Client: The target is a toxin from Yokenella regensburgei: MDAIFVELPPFERSRALYLSDERFRELQIVLLQNPHAGEVIQHTGGLRKLRFKDVMRGKGTHGGLRIIYYWWQQRMQFLLFTLYNKNEMTDLTKEQCQVLAQLLRQRVRGL

The starting antibody Fv, with heavy (HC) and light (LC) chains each numbered sequentially, is: VH: QVQLVQSGAEVKKPGASVKVSCKAFGYTFTVDYIHWVRQAPGQGLEWVGWIAPSNGKTNYAQKFQGRVTMTRDTSISTAYMELSRLRSDDTAVYYCARLDIITGSLGIWGQGTMVTVSS VL: DIQMTQSPSSVSASVGDRVTIACRASESIDLELNWYQQRPGKAPQLLIYAASLLQSGVPSRFSGSGSGTDFTLTINSLQPEDFATYYCQQTRSDPFTFGGGTKLEIK

Predicted complex (target, then binder):
């Protein structure tokens, strides 16, 4: 499938900490093969959370990366919102969720 | 309680170096960037640079390249900023602040460290 | 480097007034704009992040608007504690530059 990957600012900042260019390419392949691989996060307007291995912080941990994204099927775009390591963050804060929701509304609805 | 606690005030002569510490409490030190910002007396805020505690990567404002070194010790959740070849116009309050990588905001600031450079 | 031009540099106002502070970026920063309040002798405190989102604990009389290059901080019905210096900051790209500040003084 042909699709565009759009890195939103929180993803750009997070990727620098967690993903090499090669690992990012691998993430893109996973998403191209299955755009619905991530589980829908309730009450977010359709954001998905995907589990992805965190090789930069060593092997053998049970924690991995969580990729927050939106599959915008009408535009054939993956909107990449953020990522984090489960061992370092349990959950997103209210403020973090508000930024992600704002970015989704602005990008998808032009608000 | 999330907070950043900085080392105390320093008085230095021109040509010397200063190393300011910034100890993090109440969050996982490696999840966010630590930014350094300075403010000369009566002046505005000036960005110095950042360090990523997770991997030690840094980025400095061009005017500080070659004079500033940022490091961290993750075992004690502490970031450091060292400024060398001090000049009188380096007299300022130096702040550390935590950048939330998702919101892009500096929501948590240290109390500031006054560095005075005088002959 | 992205230059941030803040205006006015100072404003004199009375309690109850509405004040608007402008911030302009030299190139588009999308929504990557924060507003800080700094009281004398204190560290800056975050008011607004992502151009328009209110930081927890900040009174609703503060609001932010704008995207791209032109941004505004508005304070409705000024209170005595609002007399301080205000800074905008872009976080789109390094260096994360600040505006020059706006000193809000009591008339």
């Amino acid at each position: 499938m042909d699709a565009i990957f759009v890195e939103l600012p929180p993803f750009e900042r997070s990727r620098a900490l967690y993903l090499s260019d090669e690992r990012f390419r691998e993430l893109q392949i996973v998403l191209l093969q299955n755009p619905h691989a991530g589980e829908v996060i309730q009450h977010t307007g359709g954001l998905r959370k995907l589990r992805f291995k965190d090789v930069m912080r060593g092997k053998g941990t049970h924690g991995g990366l969580r990729i927050i994204y939106y599959w915008w099927q009408q535009r054939m775009q993956f909107l990449l919102f953020t990522l984090y390591n489960k061992n370092e963050m349990t959950d997103l804060t209210k403020e973090q969720c508000q930024v992600l929701a704002q970015l989704l509304r602005q990008r998808v609805r032009g608000l | 309680q999330v907070q950043l606690v900085q080392s105390g005030a320093e008085v230095k002569k021109p040509g010397a170096s200063v190393k300011v510490s910034c100890k993090a409490f109440g969050y996982t030190f490696t999840v966010d960037y630590i930014h350094w910002v300075r403010q000369a007396p009566g002046q505005g805020l000036e960005w110095v640079g950042w360090i990523a505690p997770s991997n030690g990567k840094t980025n400095y404002a061009q005017k500080f390249q070659g004079r500033v070194t940022m490091t961290r010790d993750t075992s004690i959740s502490t970031a450091y900023m060292e400024l060398s070849r001090l000049r009188s116009d380096d007299t300022a309050v130096y702040y550390c602040a935590r950048l939330d990588i998702i919101t892009g905001s500096l929501g948590i600031w240290g109390q500031g460290t006054m560095v005075t450079v005088s002959s | 480097d992205i230059q941030m031009t803040q205006s006015p540099s100072s404003v004199s106002a009375s309690v109850g007034d509405r004040v608007t502070i402008a911030c302009r970026a030299s190139e588009s920063i999308d929504l990557e704009l924060n507003w800080y309040q700094q009281r004398p002798g204190k560290a800056p405190q975050l008011l607004i992040y992502a151009a328009s989102l209110l930081q927890s604990g900040v009174p609703s009389r503060f609001s932010g608007s704008g995207s791209g290059t032109d941004f505004t901080l508005t304070i409705n019905s000024l209170q005595p504690e609002d007399f301080a210096t205000y800074y905008c900051q872009q976080t789109r790209s390094d260096p994360f530059t600040f505006g020059g500040g706006t000193k809000l003084e009591i008339k």

Consultant: All structures and binding effects here come from computation, not measurement.

Client: For the first round, assess whether HC Ile101Glu with LC Leu53Met damages binding.

Consultant: It does; predicted binding suffers greatly. In the starting design, HC Ile101 in CDR-H3 rests against target Ser14 and hydrogen-bonds through its backbone to target Arg13, while LC Leu53 in CDR-L2 lies against target Gln98, Val99 and Gln102. The variant cannot be placed reliably on the toxin, so contacts cannot explain the drop. The starting design stays.

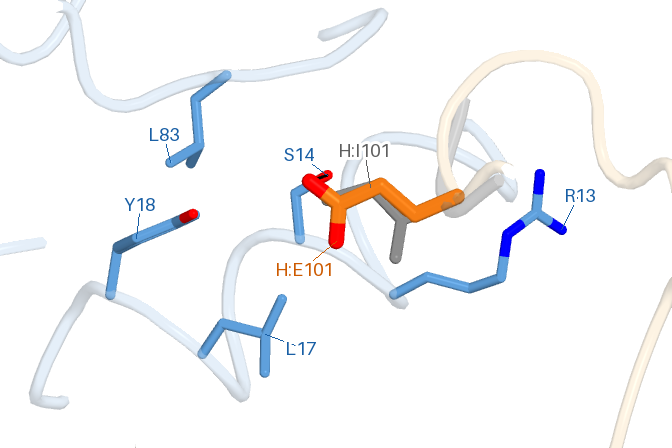
HC Ile101Glu beside target Arg13, Ser14, Leu17 and Tyr18, with the old side chain gray, the new one orange and target residues blue. Only one of the repeated predictions is pictured each time, with dashes for its possible hydrogen bonds; the text counts only contacts that most of the models share.

Client: Does the LC Thr91His variant bind more tightly than the starting design?

Consultant: No, modelled binding is essentially unchanged. Either residue at this CDR-L3 position only grazes target Arg13, so histidine seems to add nothing useful. Threonine stays.

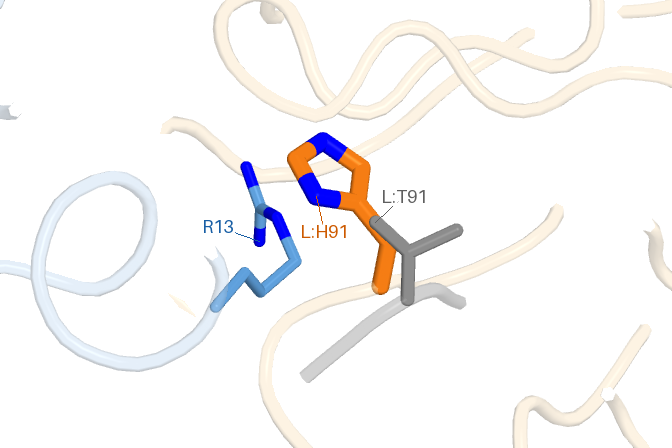
LC Thr91His beside target Arg13.

Client: For HC Ser54Arg, which way does binding move?

Consultant: Upward: predicted binding improves. This CDR-H2 serine hydrogen-bonds to target Arg57. Arginine instead lies against target Leu17 and Tyr18, hydrogen-bonds to that leucine's backbone and forms a salt bridge with target Glu88. Its length probably lets it cover a nonpolar patch beyond serine's reach while pairing its charge. This becomes the best design so far.

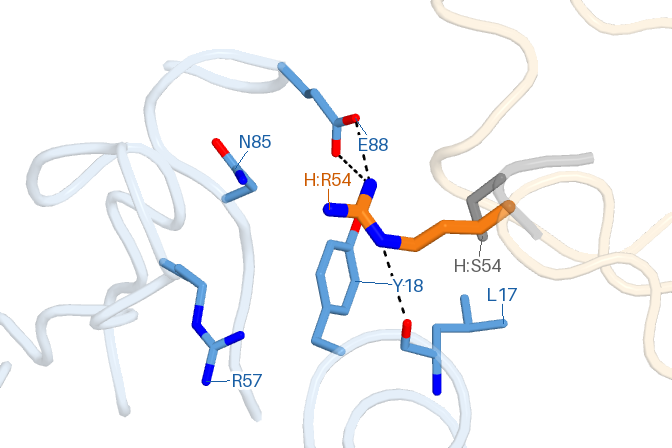
HC Ser54Arg among target Leu17, Tyr18, Arg57 and Glu88.

Client: Is that binder improved by LC Ser56Tyr?

Consultant: It appears not; the prediction hardly changes. The CDR-L2 serine hydrogen-bonds to target Glu95 through both backbone and side chain, whereas tyrosine finds no lasting partner. New contacts elsewhere, including a salt bridge from LC Asp30 to target Arg107, may compensate. Serine stays.

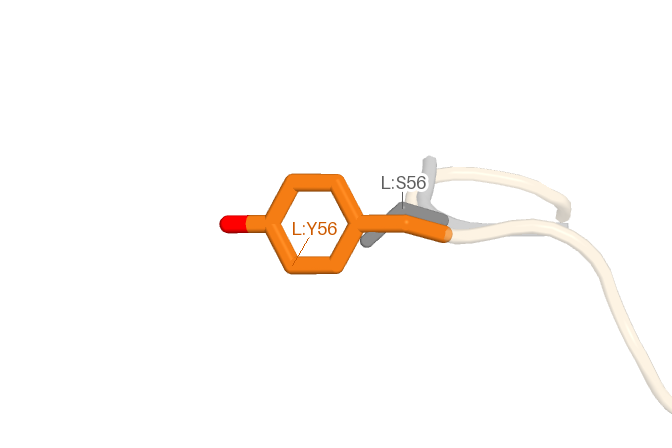
LC Ser56Tyr, with the old binder laid onto the new pose and no target residue near enough to draw.

Client: Assess whether HC Asp32Leu with HC Ile101Glu damages binding.

Consultant: It does; computed binding suffers, and neither edit is kept. HC position 32, in CDR-H1, has no stable contact with the toxin either way. HC Glu101 retains the backbone bond to target Arg13 but loses isoleucine's contact with target Leu17. A charge may be unwelcome beside that leucine, though the other edit could also matter by disturbing its own loop.

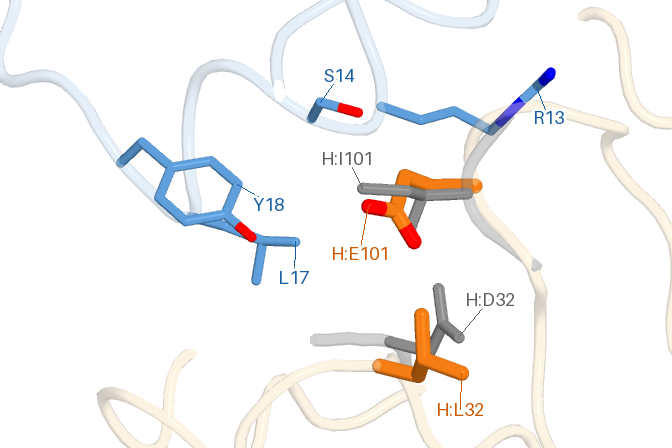
HC Ile101Glu and HC Asp32Leu with target Arg13, Ser14, Leu17 and Tyr18.

Client: Does the HC Gly104Glu variant bind more tightly than the best design so far?

Consultant: No, expected binding is about the same. The CDR-H3 glycine only brushes target Arg13; glutamate forms a salt bridge with it and meets target Pro9 and Pro10. But the binder shifts, and HC Arg54 loses its packing against target Leu17. Gains and losses plausibly cancel, and glycine stays.

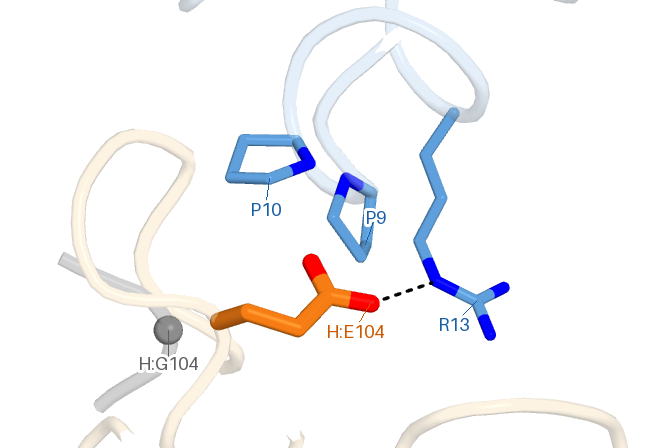
HC Gly104Glu beside target Pro9, Pro10 and Arg13.

Client: For HC Val31Thr with LC Leu31Phe, what is the direction of any change?

Consultant: No change is predicted. In CDR-H1, threonine is close to valine in shape and keeps its contact with target Glu88. In CDR-L1, phenylalanine still meets target Gln106 but gives up target Gln102. Neither side chain finds a new partner, and neither is kept.

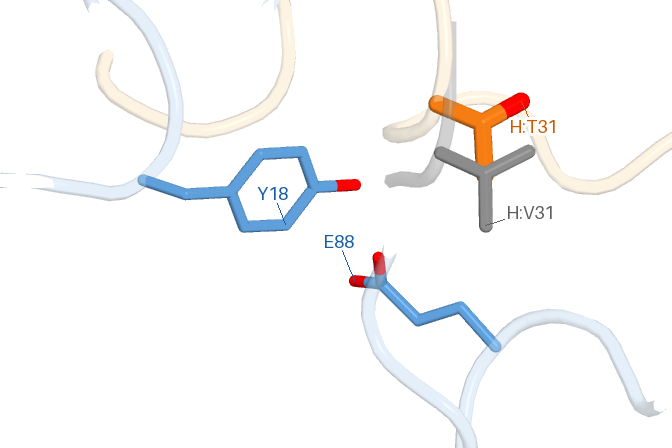
HC Val31Thr near target Tyr18 and Glu88.

Client: Is the binder improved by HC Val31Asp with LC Ser56Thr?

Consultant: It appears not; modelled binding worsens. HC Asp31 loses valine's contact with target Glu88, and LC Thr56 loses serine's hydrogen bonds to target Glu95. Since tyrosine sheds those same bonds without evident cost, repulsion between HC Asp31 and target Glu88 is the likelier cause, though it isn't isolated. Both edits are dropped.

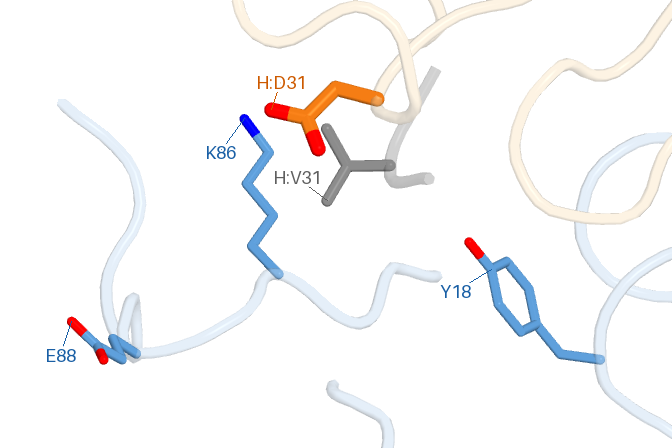
HC Val31Asp near target Tyr18, Lys86 and Glu88.

Client: Assess whether LC Glu32Asp with LC Thr91Tyr damages binding.

Consultant: It doesn't; predicted binding improves. The shorter acid in CDR-L1 stays against target Pro9 but switches its salt bridge from target Arg13 to Arg107. LC Tyr91 adds packing against that proline and a backbone hydrogen bond to target Arg13. The binder also repositions, bringing HC Ile101 to target Thr82 and Met89, while HC Asp100 leaves target Gln96. The gain may come from this whole rearrangement. Both edits join HC Arg54 in the best design so far.

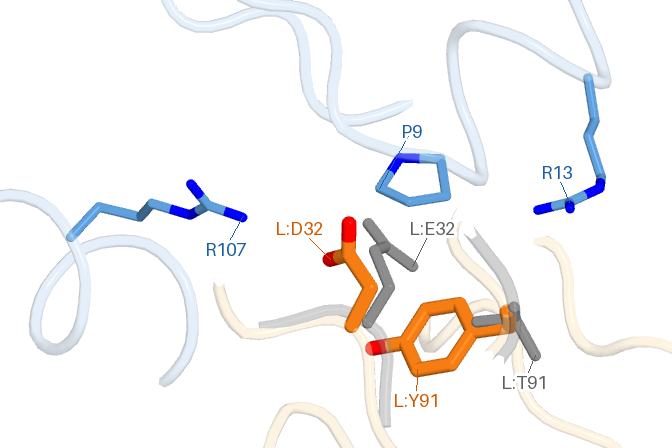
LC Glu32Asp and LC Thr91Tyr with target Pro9, Arg13 and Arg107, the old binder laid onto the new pose.

Client: With HC Val31Leu and HC Arg54Ile, does it bind more tightly?

Consultant: Yes, it is predicted to. HC Leu31 meets target Glu88 and Met89, as valine now does. HC Ile54 gives up the salt bridge to target Glu88 but covers both target Leu17 and Tyr18, where arginine in this pose covers only the tyrosine. HC Thr30 gains a hydrogen bond to target Glu88. Better nonpolar fit may outweigh the lost charge pair, though the credit cannot be divided. Both edits carry forward.

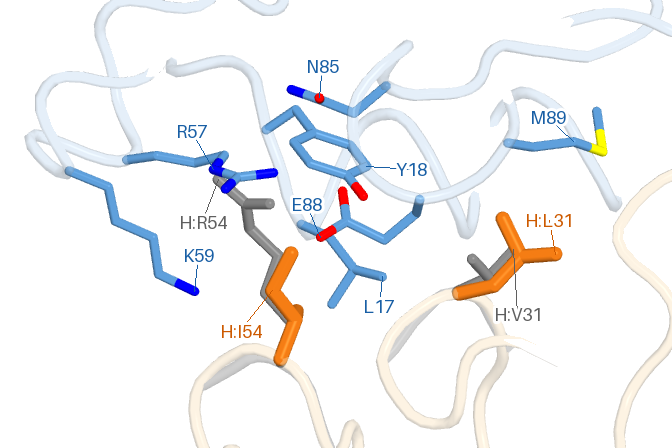
HC Arg54Ile and HC Val31Leu among target Leu17, Tyr18, Glu88 and Met89.

Client: For LC Tyr91Arg with LC Asp94Gly, which way does binding go?

Consultant: Downward: computed binding deteriorates sharply. LC Arg91 loses tyrosine's contacts and puts a positive charge near target Arg13, while LC Gly94 removes CDR-L3's salt bridge to that same residue. Together they probably turn attraction into repulsion. Neither is kept.

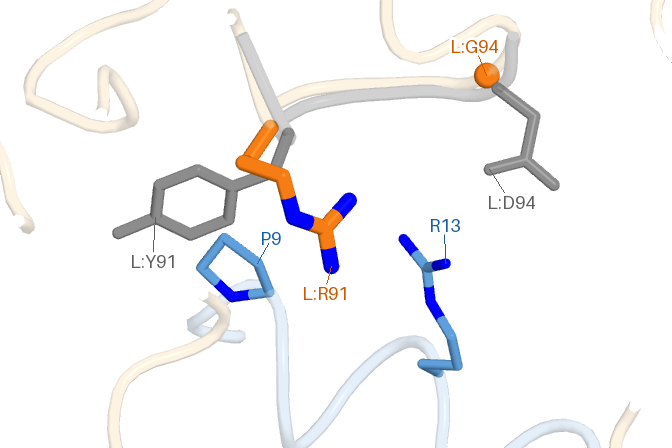
LC Tyr91Arg and LC Asp94Gly beside target Pro9 and Arg13.

Client: Is the binder improved by HC Leu31Lys with HC Gly104Leu?

Consultant: It appears not; predicted binding is far worse. Lysine might seem a natural partner for target Glu88, yet it touches only target Met89, and HC Thr28 and Thr30 also lose their hold on the glutamate. HC Leu104 gains contacts with target Pro9, Pro10 and Arg13. The loosened CDR-H1 may explain the drop, but either edit could cause it. Both are dropped.

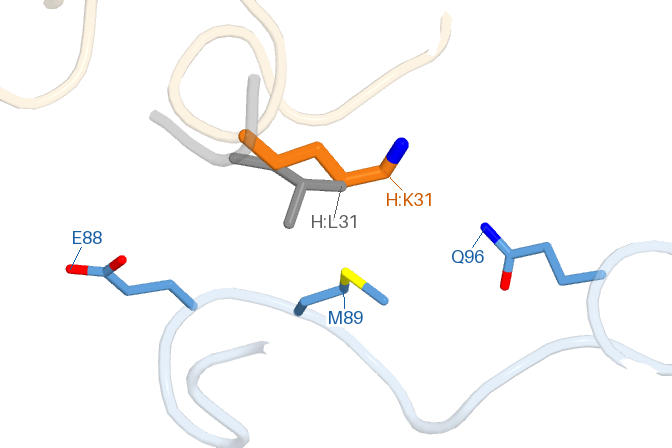
HC Leu31Lys near target Glu88, Met89 and Gln96.

Client: Assess whether LC Tyr91Ser damages binding.

Consultant: It doesn't; modelled binding is stable. Serine keeps the backbone hydrogen bond to target Arg13 but loses the packing against target Pro9, and the salt bridges from LC Asp32 and Asp94 also disappear. The contacts don't explain why this costs so little, but the aromatic ring seems dispensable. With no gain, tyrosine stays.

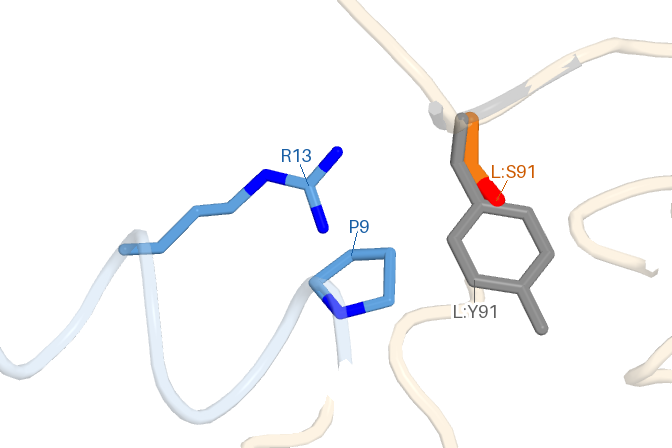
LC Tyr91Ser beside target Pro9 and Arg13.

Client: Does the HC Tyr33Val variant bind more tightly than the best design so far?

Consultant: No, predicted binding is essentially unchanged. This CDR-H1 tyrosine lies against target Arg13 and Leu17 and hydrogen-bonds to that arginine's backbone. Valine scarcely reaches the leucine, and HC Ile54 loses it too, but HC Ala52 and Lys57 now touch it, perhaps making up the difference. Tyrosine is retained.

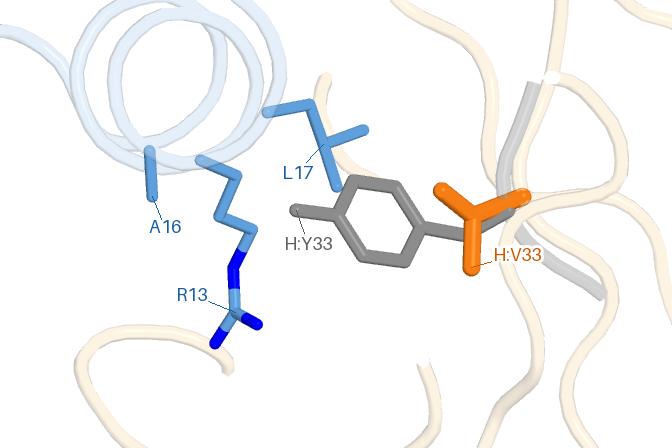
HC Tyr33Val near target Arg13, Ala16 and Leu17.

Client: For HC Leu31Tyr with LC Tyr49Leu, indicate the direction of any change.

Consultant: Downward, and the predicted loss is large. HC Tyr31 meets target Thr90 in place of Glu88 and Met89, and HC Thr28 and Thr30 again release the glutamate. In the framework, LC Tyr49 covers target Val99 and Leu103, whereas leucine only skims the valine. Too much bulk at one site and too little at the other could both contribute. Neither edit survives the round.

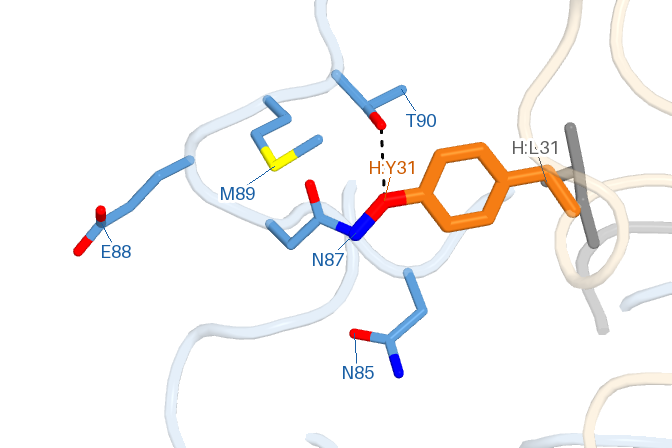
HC Leu31Tyr near target Glu88, Met89 and Thr90.

Client: Is the binder improved by HC Gly104Val with LC Asp30Asn?

Consultant: It appears not; computed binding worsens. HC Val104 settles against target Pro9 and Pro10, but neutral LC Asn30 loses a CDR-L1 salt bridge to target Arg107. HC Thr28 also leaves target Glu88, and HC Ile101 loses its backbone bond to target Thr82. The missing charge, the added bulk or both may be responsible. Neither is kept.

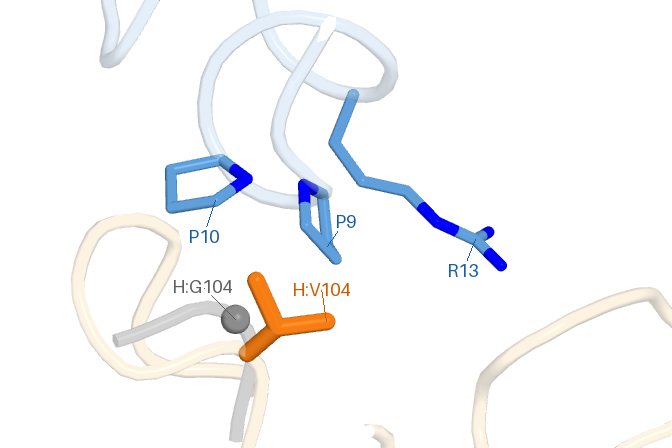
HC Gly104Val beside target Pro9, Pro10 and Arg13.

Client: Assess whether HC Tyr33Asn with LC Pro95Lys damages binding.

Consultant: It doesn't; expected binding holds steady. HC Asn33 loses tyrosine's hold on target Arg13 and only grazes target Leu17, which HC Ala52 again picks up. LC position 95, in CDR-L3, makes no lasting contact either way. LC Asp94 loses its salt bridge to target Arg13, but LC Arg92 gains a backbone bond there, so neighbours seem to compensate. The best design so far is unchanged.

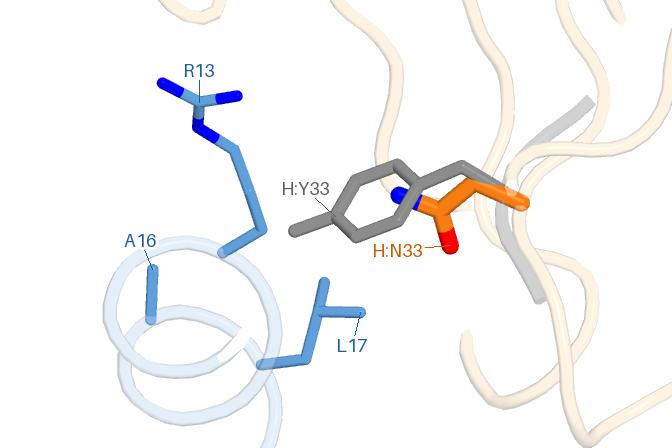
HC Tyr33Asn near target Arg13, Ala16 and Leu17.

Client: Does the variant with HC Ile54Trp and LC Tyr91Arg bind more tightly?

Consultant: No; predicted binding is much weaker, and both edits are dropped. HC Trp54 still covers target Leu17 and Tyr18 and adds a hydrogen bond to the latter. LC Arg91 keeps only glancing contact with target Pro9, Pro10 and Arg13. That arginine now features in two steep drops, suggesting a charge mismatch. Tryptophan isn't cleared, however, since HC Thr30 and Leu31 both lose target Glu88.

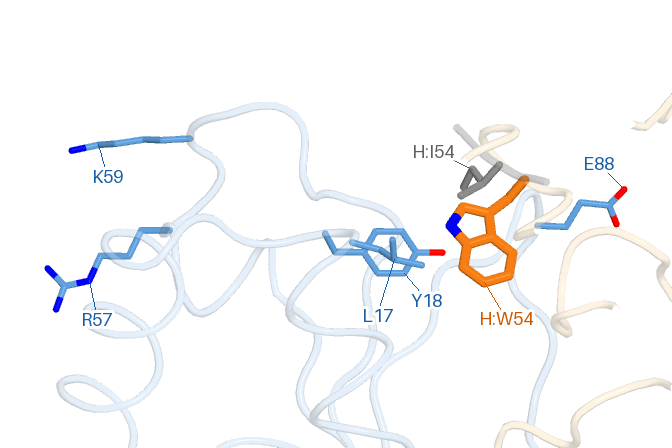
HC Ile54Trp among target Leu17, Tyr18, Arg57 and Glu88.

Client: Which design is best overall?

Consultant: The one carrying HC Val31Leu, HC Ser54Ile, LC Glu32Asp and LC Thr91Tyr relative to the start. It is predicted to bind far better than the starting design, and its interface is modelled with confidence. Its sequence is: VH: QVQLVQSGAEVKKPGASVKVSCKAFGYTFTLDYIHWVRQAPGQGLEWVGWIAPINGKTNYAQKFQGRVTMTRDTSISTAYMELSRLRSDDTAVYYCARLDIITGSLGIWGQGTMVTVSS VL: DIQMTQSPSSVSASVGDRVTIACRASESIDLDLNWYQQRPGKAPQLLIYAASLLQSGVPSRFSGSGSGTDFTLTINSLQPEDFATYYCQQYRSDPFTFGGGTKLEIK

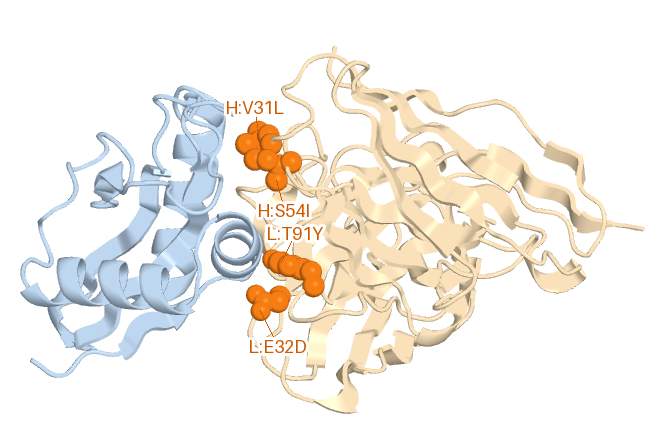
The whole final complex, with the target pale blue, the binder pale orange and side chains that differ from the start as orange spheres.

Client: What does this target want from a binder?

Consultant: On the heavy chain, the predictions favor medium-sized nonpolar side chains: HC Ile54 on target Leu17 and Tyr18, HC Leu31 and Ile101 on target Met89, and HC Ile102 on target Val99 and Leu100. They also favor keeping the hydrogen bonds from HC Thr28 and Thr30 to target Glu88.

On the light chain, they favor LC Tyr49 and Leu53 along the target helix bearing Val99 and Leu103, and acids facing the arginines: LC Asp30 and Asp32 at target Arg107, and LC Asp94 at target Arg13. HC position 33 and LC position 91 both tolerate residues smaller than tyrosine.

They disfavor arginine at LC position 91, glutamate at HC position 101, and charged or aromatic residues at HC position 31, although each warning rests on paired edits. Replacing HC Gly104 adds contacts without a predicted gain in any variant tried, so the predictions favor leaving it small.